# Shaping a minibinder against a cupin protein

The target was a mannose-6-phosphate isomerase-like protein of the cupin superfamily, from Actinomycetes, possibly one domain of a longer chain. Its site was a largely hydrophobic stretch of strands, bordered by loops and charged side chains.

Target sequence: MSTDSVESELIRTSLLAADLAGSDFVIAEWEQPPSTSGKPEPVAPLHVHRGDDEAWYVLAGSLGFSFDGREFEVPAGGAALARAGVVHTYWNAAPVVARYLLITTPKIRELIAVLHDRERQQGRSTAEIFAAYDSELA

The starting binder had 72 residues and faced the site with its strands and a helix: MIRLSRRPSGERVFSFSNGGAFTVEIVEDPPDADGRRYYTLTKREGDRTRRQRILADAPLSEIVEAIFEILR

Computed backbone of the complex, before any changes:
Amino acid sequence: MSTDSVESELIRTSLLAADLAGSDFVIAEWEQPPSTSGKPEPVAPLHVHRGDDEAWYVLAGSLGFSFDGREFEVPAGGAALARAGVVHTYWNAAPVVARYLLITTPKIRELIAVLHDRERQQGRSTAEIFAAYDSELA
Amino acid sequence: MIRLSRRPSGERVFSFSNGGAFTVEIVEDPPDADGRRYYTLTKREGDRTRRQRILADAPLSEIVEAIFEILR
């Protein structure tokens, strides 16, 4: 699972989706260490969320992105928003740790949680898991 | 440094910080007189405080833009 390459910090939201009505967003803090292979590895496979926006705010370092084939880099203090339907991935191309906020809907936060938890995956392929959350590998 | 808490009055508070450089709190306000619900975003950085409100039922992209603006 490509999103599992780094598990440095995962901050749970207040959402247990079944227990909290009315909450429309989740904010988590993440770290992505520098690539050890000399080429940046995407944090997640190239994919799309059909009904959900996803956003990043860079706290330290920088992140590279691909949005619908357009690549760009965002330094600390910058942000990126992948609206629903934008095919995207991201990576750390810098020689320092990137720290960032990841802002999602509860649905996409749950997708991320399942992708990090083999028991919850229940033997499904990555493509099947993405499809269960209105998402698709590209 | 993301944390959920409640004020004594019951409002949910999301808070996050960047190593002490700043703290942002997002509070789910009780409904106003017309029944509308808001998030109030407050950034504290040293002695400075910035505040912004956004309708709680706004699309996520608008909530994200409010978060980006308060962080600016």

All structures here were modeled rather than measured, so every effect on binding is a prediction. Each trial mutated the working design, meaning the best binder up to that point.

Trial 1. Leu4Met, Ile67Val and Phe68Tyr together were predicted to bind much more weakly. The binder's helix had set Ile67 against target Ile103, and Phe68 against target Trp56, Tyr57 and Ala79. Shortening one and adding a hydroxyl to the other may have spoiled that hydrophobic fit, but the variant could not be placed reliably, so the cause stayed uncertain.

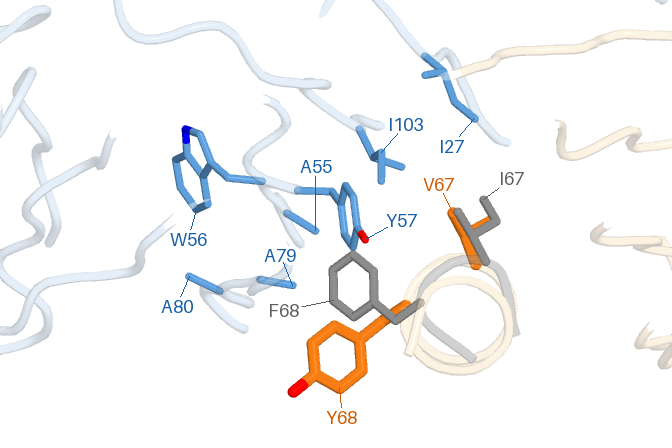
Phe68Tyr and Ile67Val near target Trp56, Tyr57 and Ile103, with old side chains gray, new ones orange and target residues blue. Dashes in these pictures mark polar contacts in a single prediction; some don't hold up in repeat predictions, and the text doesn't count them.

Trial 2. With Ser17Asp, the binder was predicted to bind much more tightly, and this became the working design. Neither residue held a steady contact from this spot on the second strand. Binder Phe16 took over from Asn18 in packing against target Leu59, and binder Met1 lost its backbone hydrogen bond to target Glu29. These changes did not readily explain the gain.

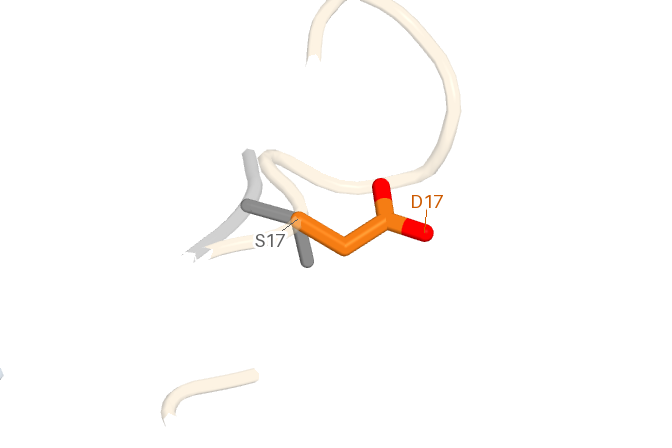
Ser17Asp, with no target residue near enough to draw.

Trial 3. Asn18Leu was predicted to bind much more weakly. The binder's asparagine had hydrogen-bonded to target Arg99, which a leucine side chain cannot do. Leucine lay against target Leu59 instead, the binder shifted, and its Phe16 lost that same leucine. Extra hydrophobic surface seemed a poor trade for the polar link.

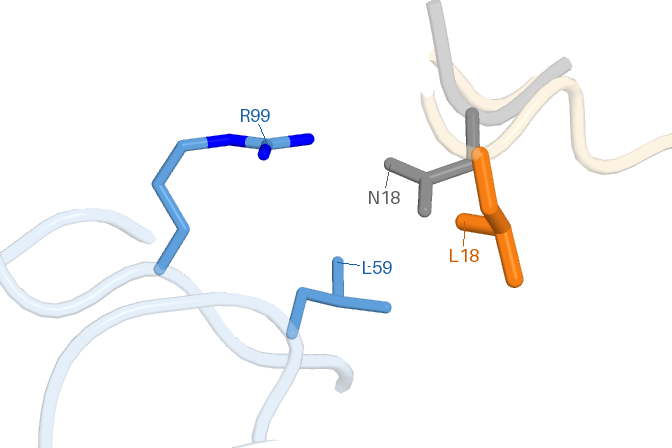
Asn18Leu beside target Leu59 and Arg99.

Trial 4. The pair Phe14Leu and Val64Ile was predicted to bind much more tightly and was carried forward. On the binder's second strand, Leu14 kept target Ile27 and added Leu20. On its helix, the longer Ile64 kept target Ala55 and Ile103 and reached Leu81. Both plausibly improved the hydrophobic fit, though neither was tested alone.

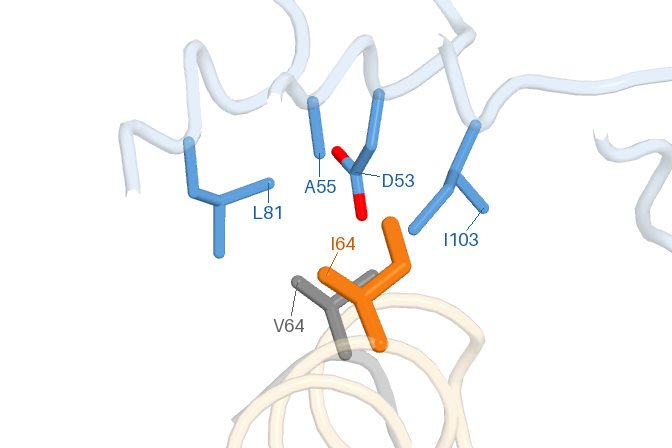
Val64Ile among target Ala55, Leu81 and Ile103.

Trial 5. Tyr39Asp gave a binder predicted to bind much more weakly. From the fourth strand, the tyrosine had covered target Leu20 and Phe25, whereas aspartate only grazed Leu20 and Ala21. The binder moved, and its Ser61 lost a backbone hydrogen bond to target Asp53. A short, charged side chain probably made a poor partner for these nonpolar loop residues.

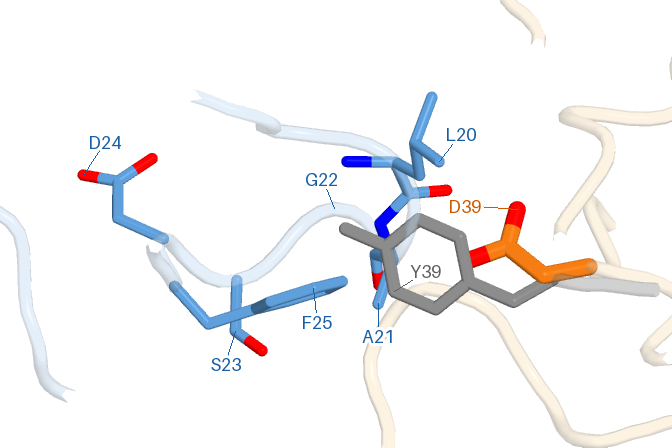
Tyr39Asp facing the target loop from Leu20 to Phe25.

Trial 6. Combining Arg12Gly, Ile26Arg and Leu71Tyr was predicted to make binding much weaker. Binder Arg12 had rested on target Ala21, Ile26 on target Phe25, and Leu71 on target Tyr57 and Leu101. A charge beside Phe25 or a bulky ring at the helix's end could have been costly, but no trustworthy bound arrangement emerged to check either idea.

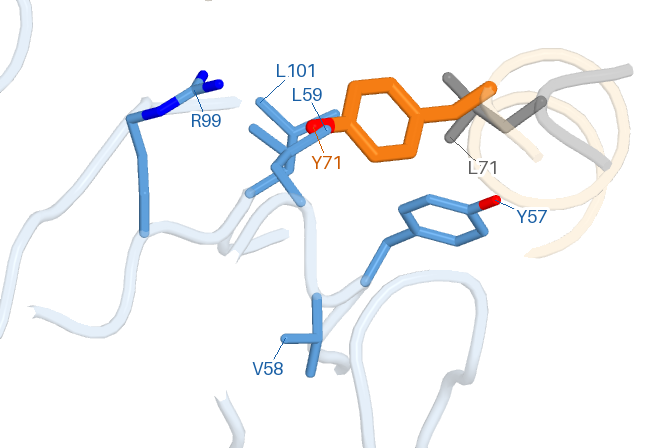
Leu71Tyr, overlaid on the earlier design's pose, near target Tyr57, Leu59 and Leu101.

Trial 7. A variant with Ile2Val and Asn18Tyr was predicted to bind much more weakly. Binder Ile2 had lain along target Ile27, Ala28 and Glu29, and the shorter valine only skimmed the surface. Binder Tyr18 met target Leu59 and hydrogen-bonded to Glu29, but gave up the bond to Arg99. Either loss could have mattered.

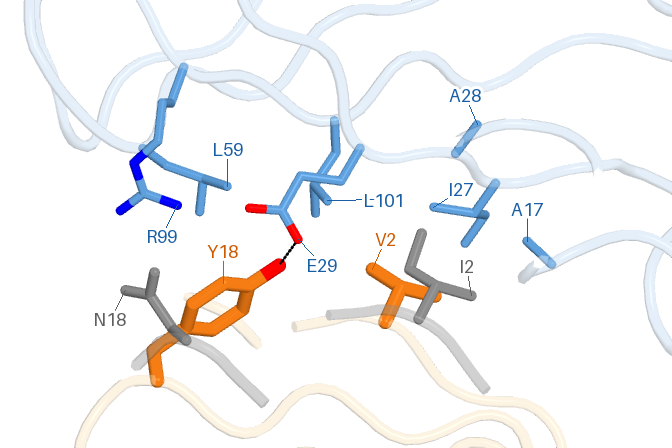
Ile2Val and Asn18Tyr near target Ile27, Glu29, Leu59 and Arg99.

Trial 8. Leu4Phe, Leu14Ser and Leu71Val were together predicted to bind much more weakly. Binder Phe4 left target Leu20, the small, polar Ser14 hardly reached Leu20 and lost Ile27, and Val71 kept target Tyr57 but lost Leu101. The bond from binder Asn18 to target Arg99 also vanished. Thinner hydrophobic packing was a likely contributor.

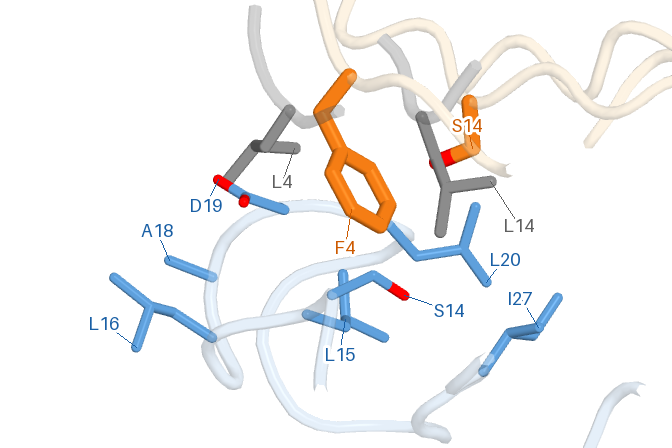
Leu4Phe and Leu14Ser around target Leu20 and Ile27.

Trial 9. Gly19Ala, Glu28Gln and Leu60Phe left predicted binding about the same, so the working design stayed. Binder Ala19 made no lasting contact, and Gln28 remained peripheral. On the helix, Phe60 spread beyond target Phe25 to Asp24, Asp53, Thr104 and Thr105. Meanwhile, binder Ser61 lost its backbone bond to Asp53, perhaps offsetting the wider coverage.

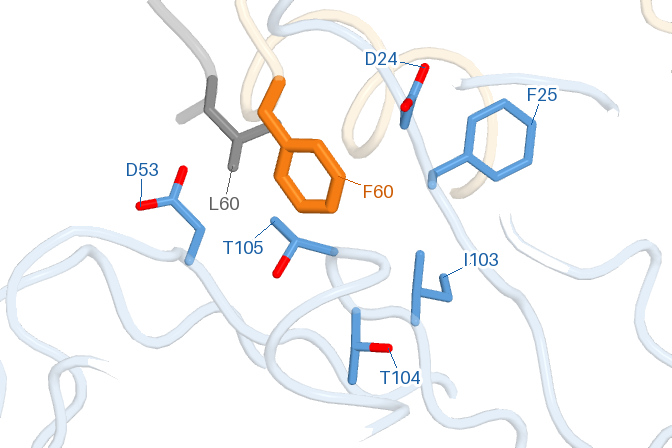
Leu60Phe near target Asp24, Phe25, Asp53 and Thr105.

Trial 10. With Leu14Pro and Ile26Val, the design was predicted to bind much more weakly. Binder Val26 still met target Phe25, but Pro14 lost target Ile27 and scarcely reached Leu20. Proline lacks the backbone NH used in strand pairing, so it may also have disturbed the sheet, where neighboring Phe16 lost target Leu59.

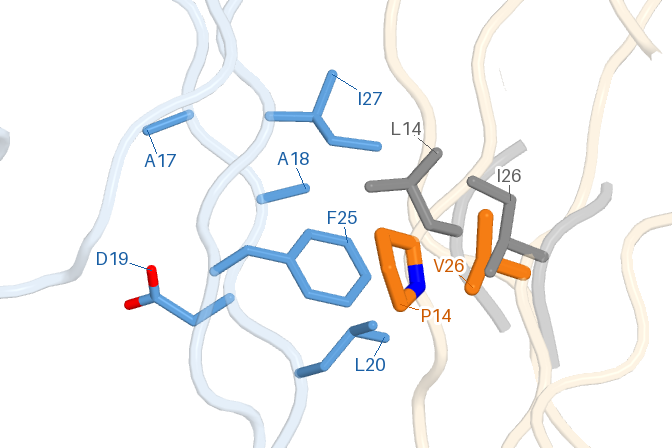
Leu14Pro and Ile26Val near target Leu20, Phe25 and Ile27.

Trial 11. Arg12Val made no appreciable difference to predicted binding and was not kept. The binder's arginine had leaned on target Ala21, and valine leaned on Leu20 instead. The positive charge appeared dispensable at this edge of the interface.

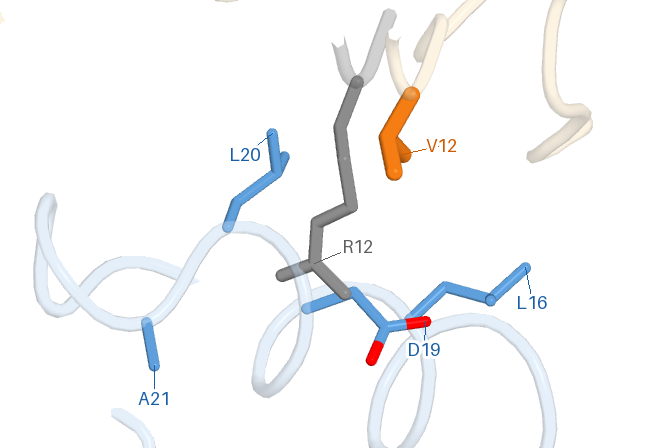
Arg12Val beside target Leu20 and Ala21.

Trial 12. Glu28Val was predicted to bind about as tightly as the working design, which stayed in place. On the third strand, valine exchanged a glancing contact with target Ala21 for packing against Leu16, while binder Arg12 lost Ala21. The new hydrophobic contact brought no evident net benefit.

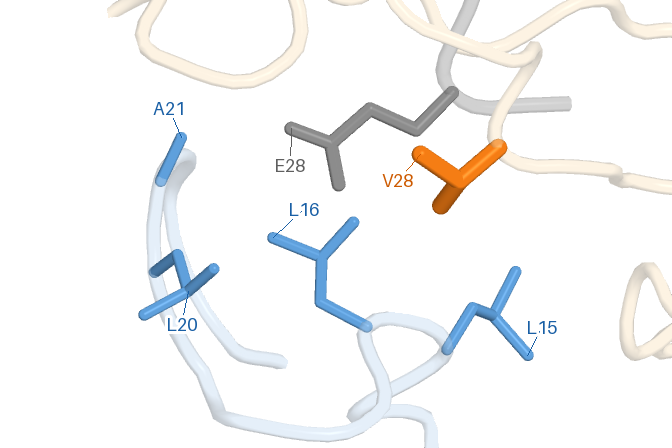
Glu28Val near target Leu16 and Ala21.

Trial 13. Met1Val left predicted binding essentially unchanged and was set aside. Both residues at the binder's tip made a backbone hydrogen bond to target Glu29, which probably explained why the side chain mattered little.

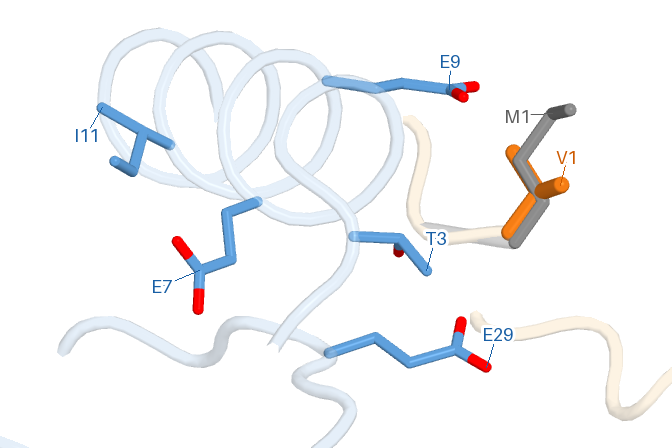
Met1Val near target Ile11 and Glu29.

Trial 14. For Arg12Met, predicted binding was about level, and the arginine stayed. Methionine gave up target Ala21 and only brushed Leu20. As with valine, the result suggested that this binder position contributed little.

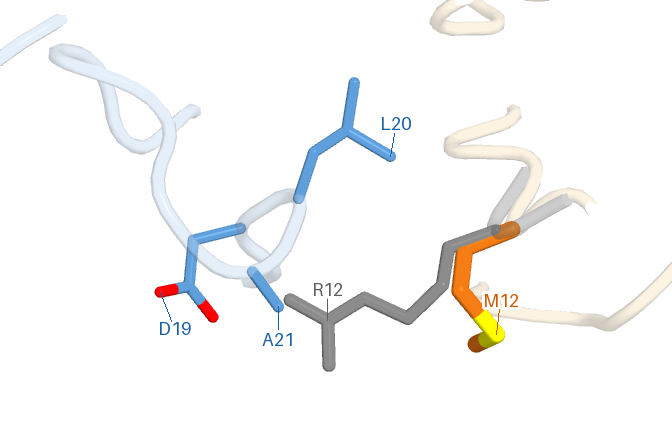
Arg12Met beside target Asp19, Leu20 and Ala21.

Trial 15. Ile26Val, Ile64Leu and Glu65Leu together were predicted to bind much more weakly. Binder Val26 kept only a faint contact with target Phe25. Leu64 held target Ala55 and Ile103 but lost Leu81, which Leu65 did not steadily reach either, and binder Ile67 came off Ile103. Isoleucine's branching may have suited position 64 better, though the mutations were not separated.

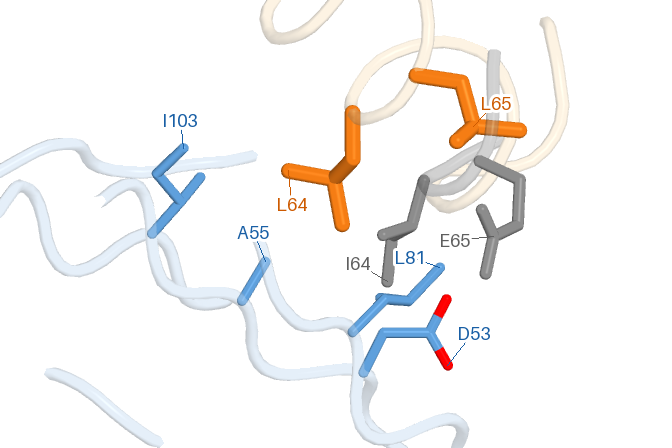
Ile64Leu and Glu65Leu near target Ala55, Leu81 and Ile103.

Trial 16. Asn18Gln with Phe68Trp was predicted to bind much more weakly. Binder Phe68 had nestled among target Ala55, Trp56, Tyr57, Ala79 and Ala80, where tryptophan might have been too large. The longer glutamine might also have misaligned the bond to target Arg99. With no dependable model of the complex, both explanations remained guesses.

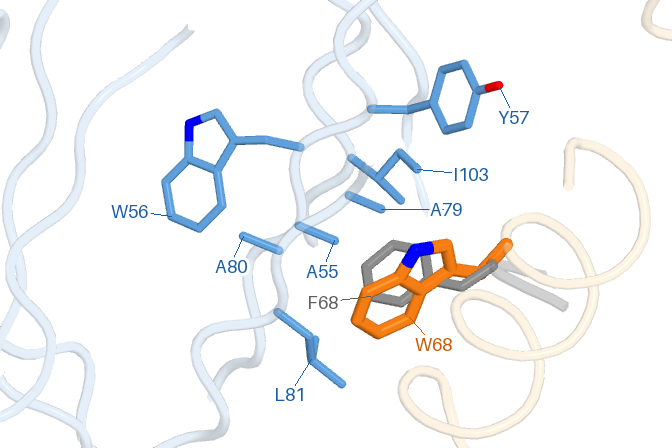
Phe68Trp among target Ala55, Trp56, Tyr57, Ala79 and Ala80.

Trial 17. Leu4Ala, Gly19Gln and Glu65Leu were predicted to bind more tightly, and all were kept. Binder Ala4 gave up target Leu20, and Leu65, like the glutamate, only brushed target Leu81. From a binder loop where glycine had made no steady contact, Gln19 packed against target Arg99 and hydrogen-bonded to it. That link was a plausible source of the gain, although it was not tested alone.

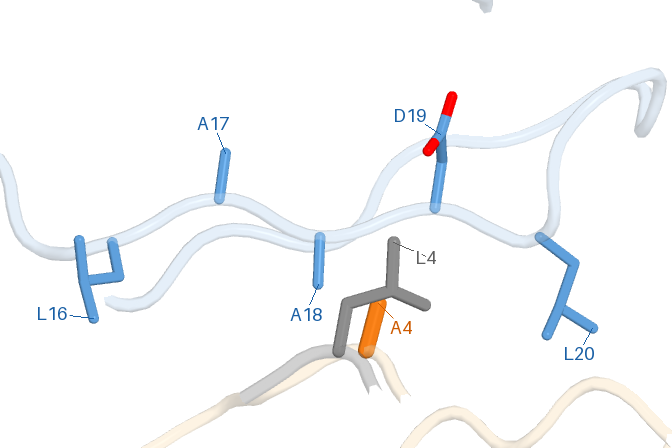
Leu4Ala near target Leu16, Ala17 and Leu20.

The best design overall carried Leu4Ala, Phe14Leu, Ser17Asp, Gly19Gln, Val64Ile and Glu65Leu. Its interface was modeled with confidence, and it was predicted to bind much more tightly than the starting binder.

Final sequence: MIRASRRPSGERVLSFDNQGAFTVEIVEDPPDADGRRYYTLTKREGDRTRRQRILADAPLSEIILAIFEILR

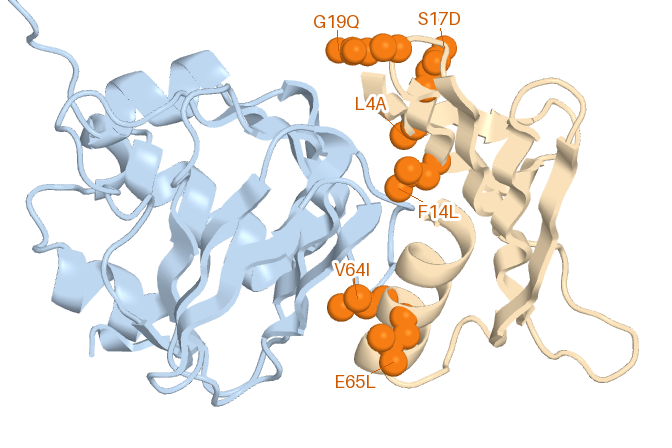
The final complex, with the target pale blue, the binder pale orange and side chains that differ from the start as orange spheres.

The predictions favored a closely fitted hydrophobic face. On the binder's helix, that meant Ile64 against target Ala55, Leu81 and Ile103, Ile67 against Ile103, Phe68 by Trp56 and Tyr57, and Leu71 against Tyr57 and Leu101. On its strands, Ile2 and Leu14 covered target Ile27, Leu14 also reached Leu20, and Phe16 met Leu59 and Leu101. Binder Ile26, Tyr39, Leu60 and Ile63 gathered around target Phe25.

At the rim, the predictions favored polar partners: binder Asn18 and Gln19 for target Arg99, and binder Ser61 for target Asp53 and Arg83. Asp17 was also favored, for reasons the contacts left unclear, while binder positions 1, 12 and 28 tolerated the substitutions tried.

The clearest changes to avoid were aspartate at binder position 39 and leucine at 18, each predicted to weaken binding greatly on its own. Larger rings at 68, serine or proline at 14, and departures from Ile26 or Leu71 also fared poorly, though only ever alongside other mutations.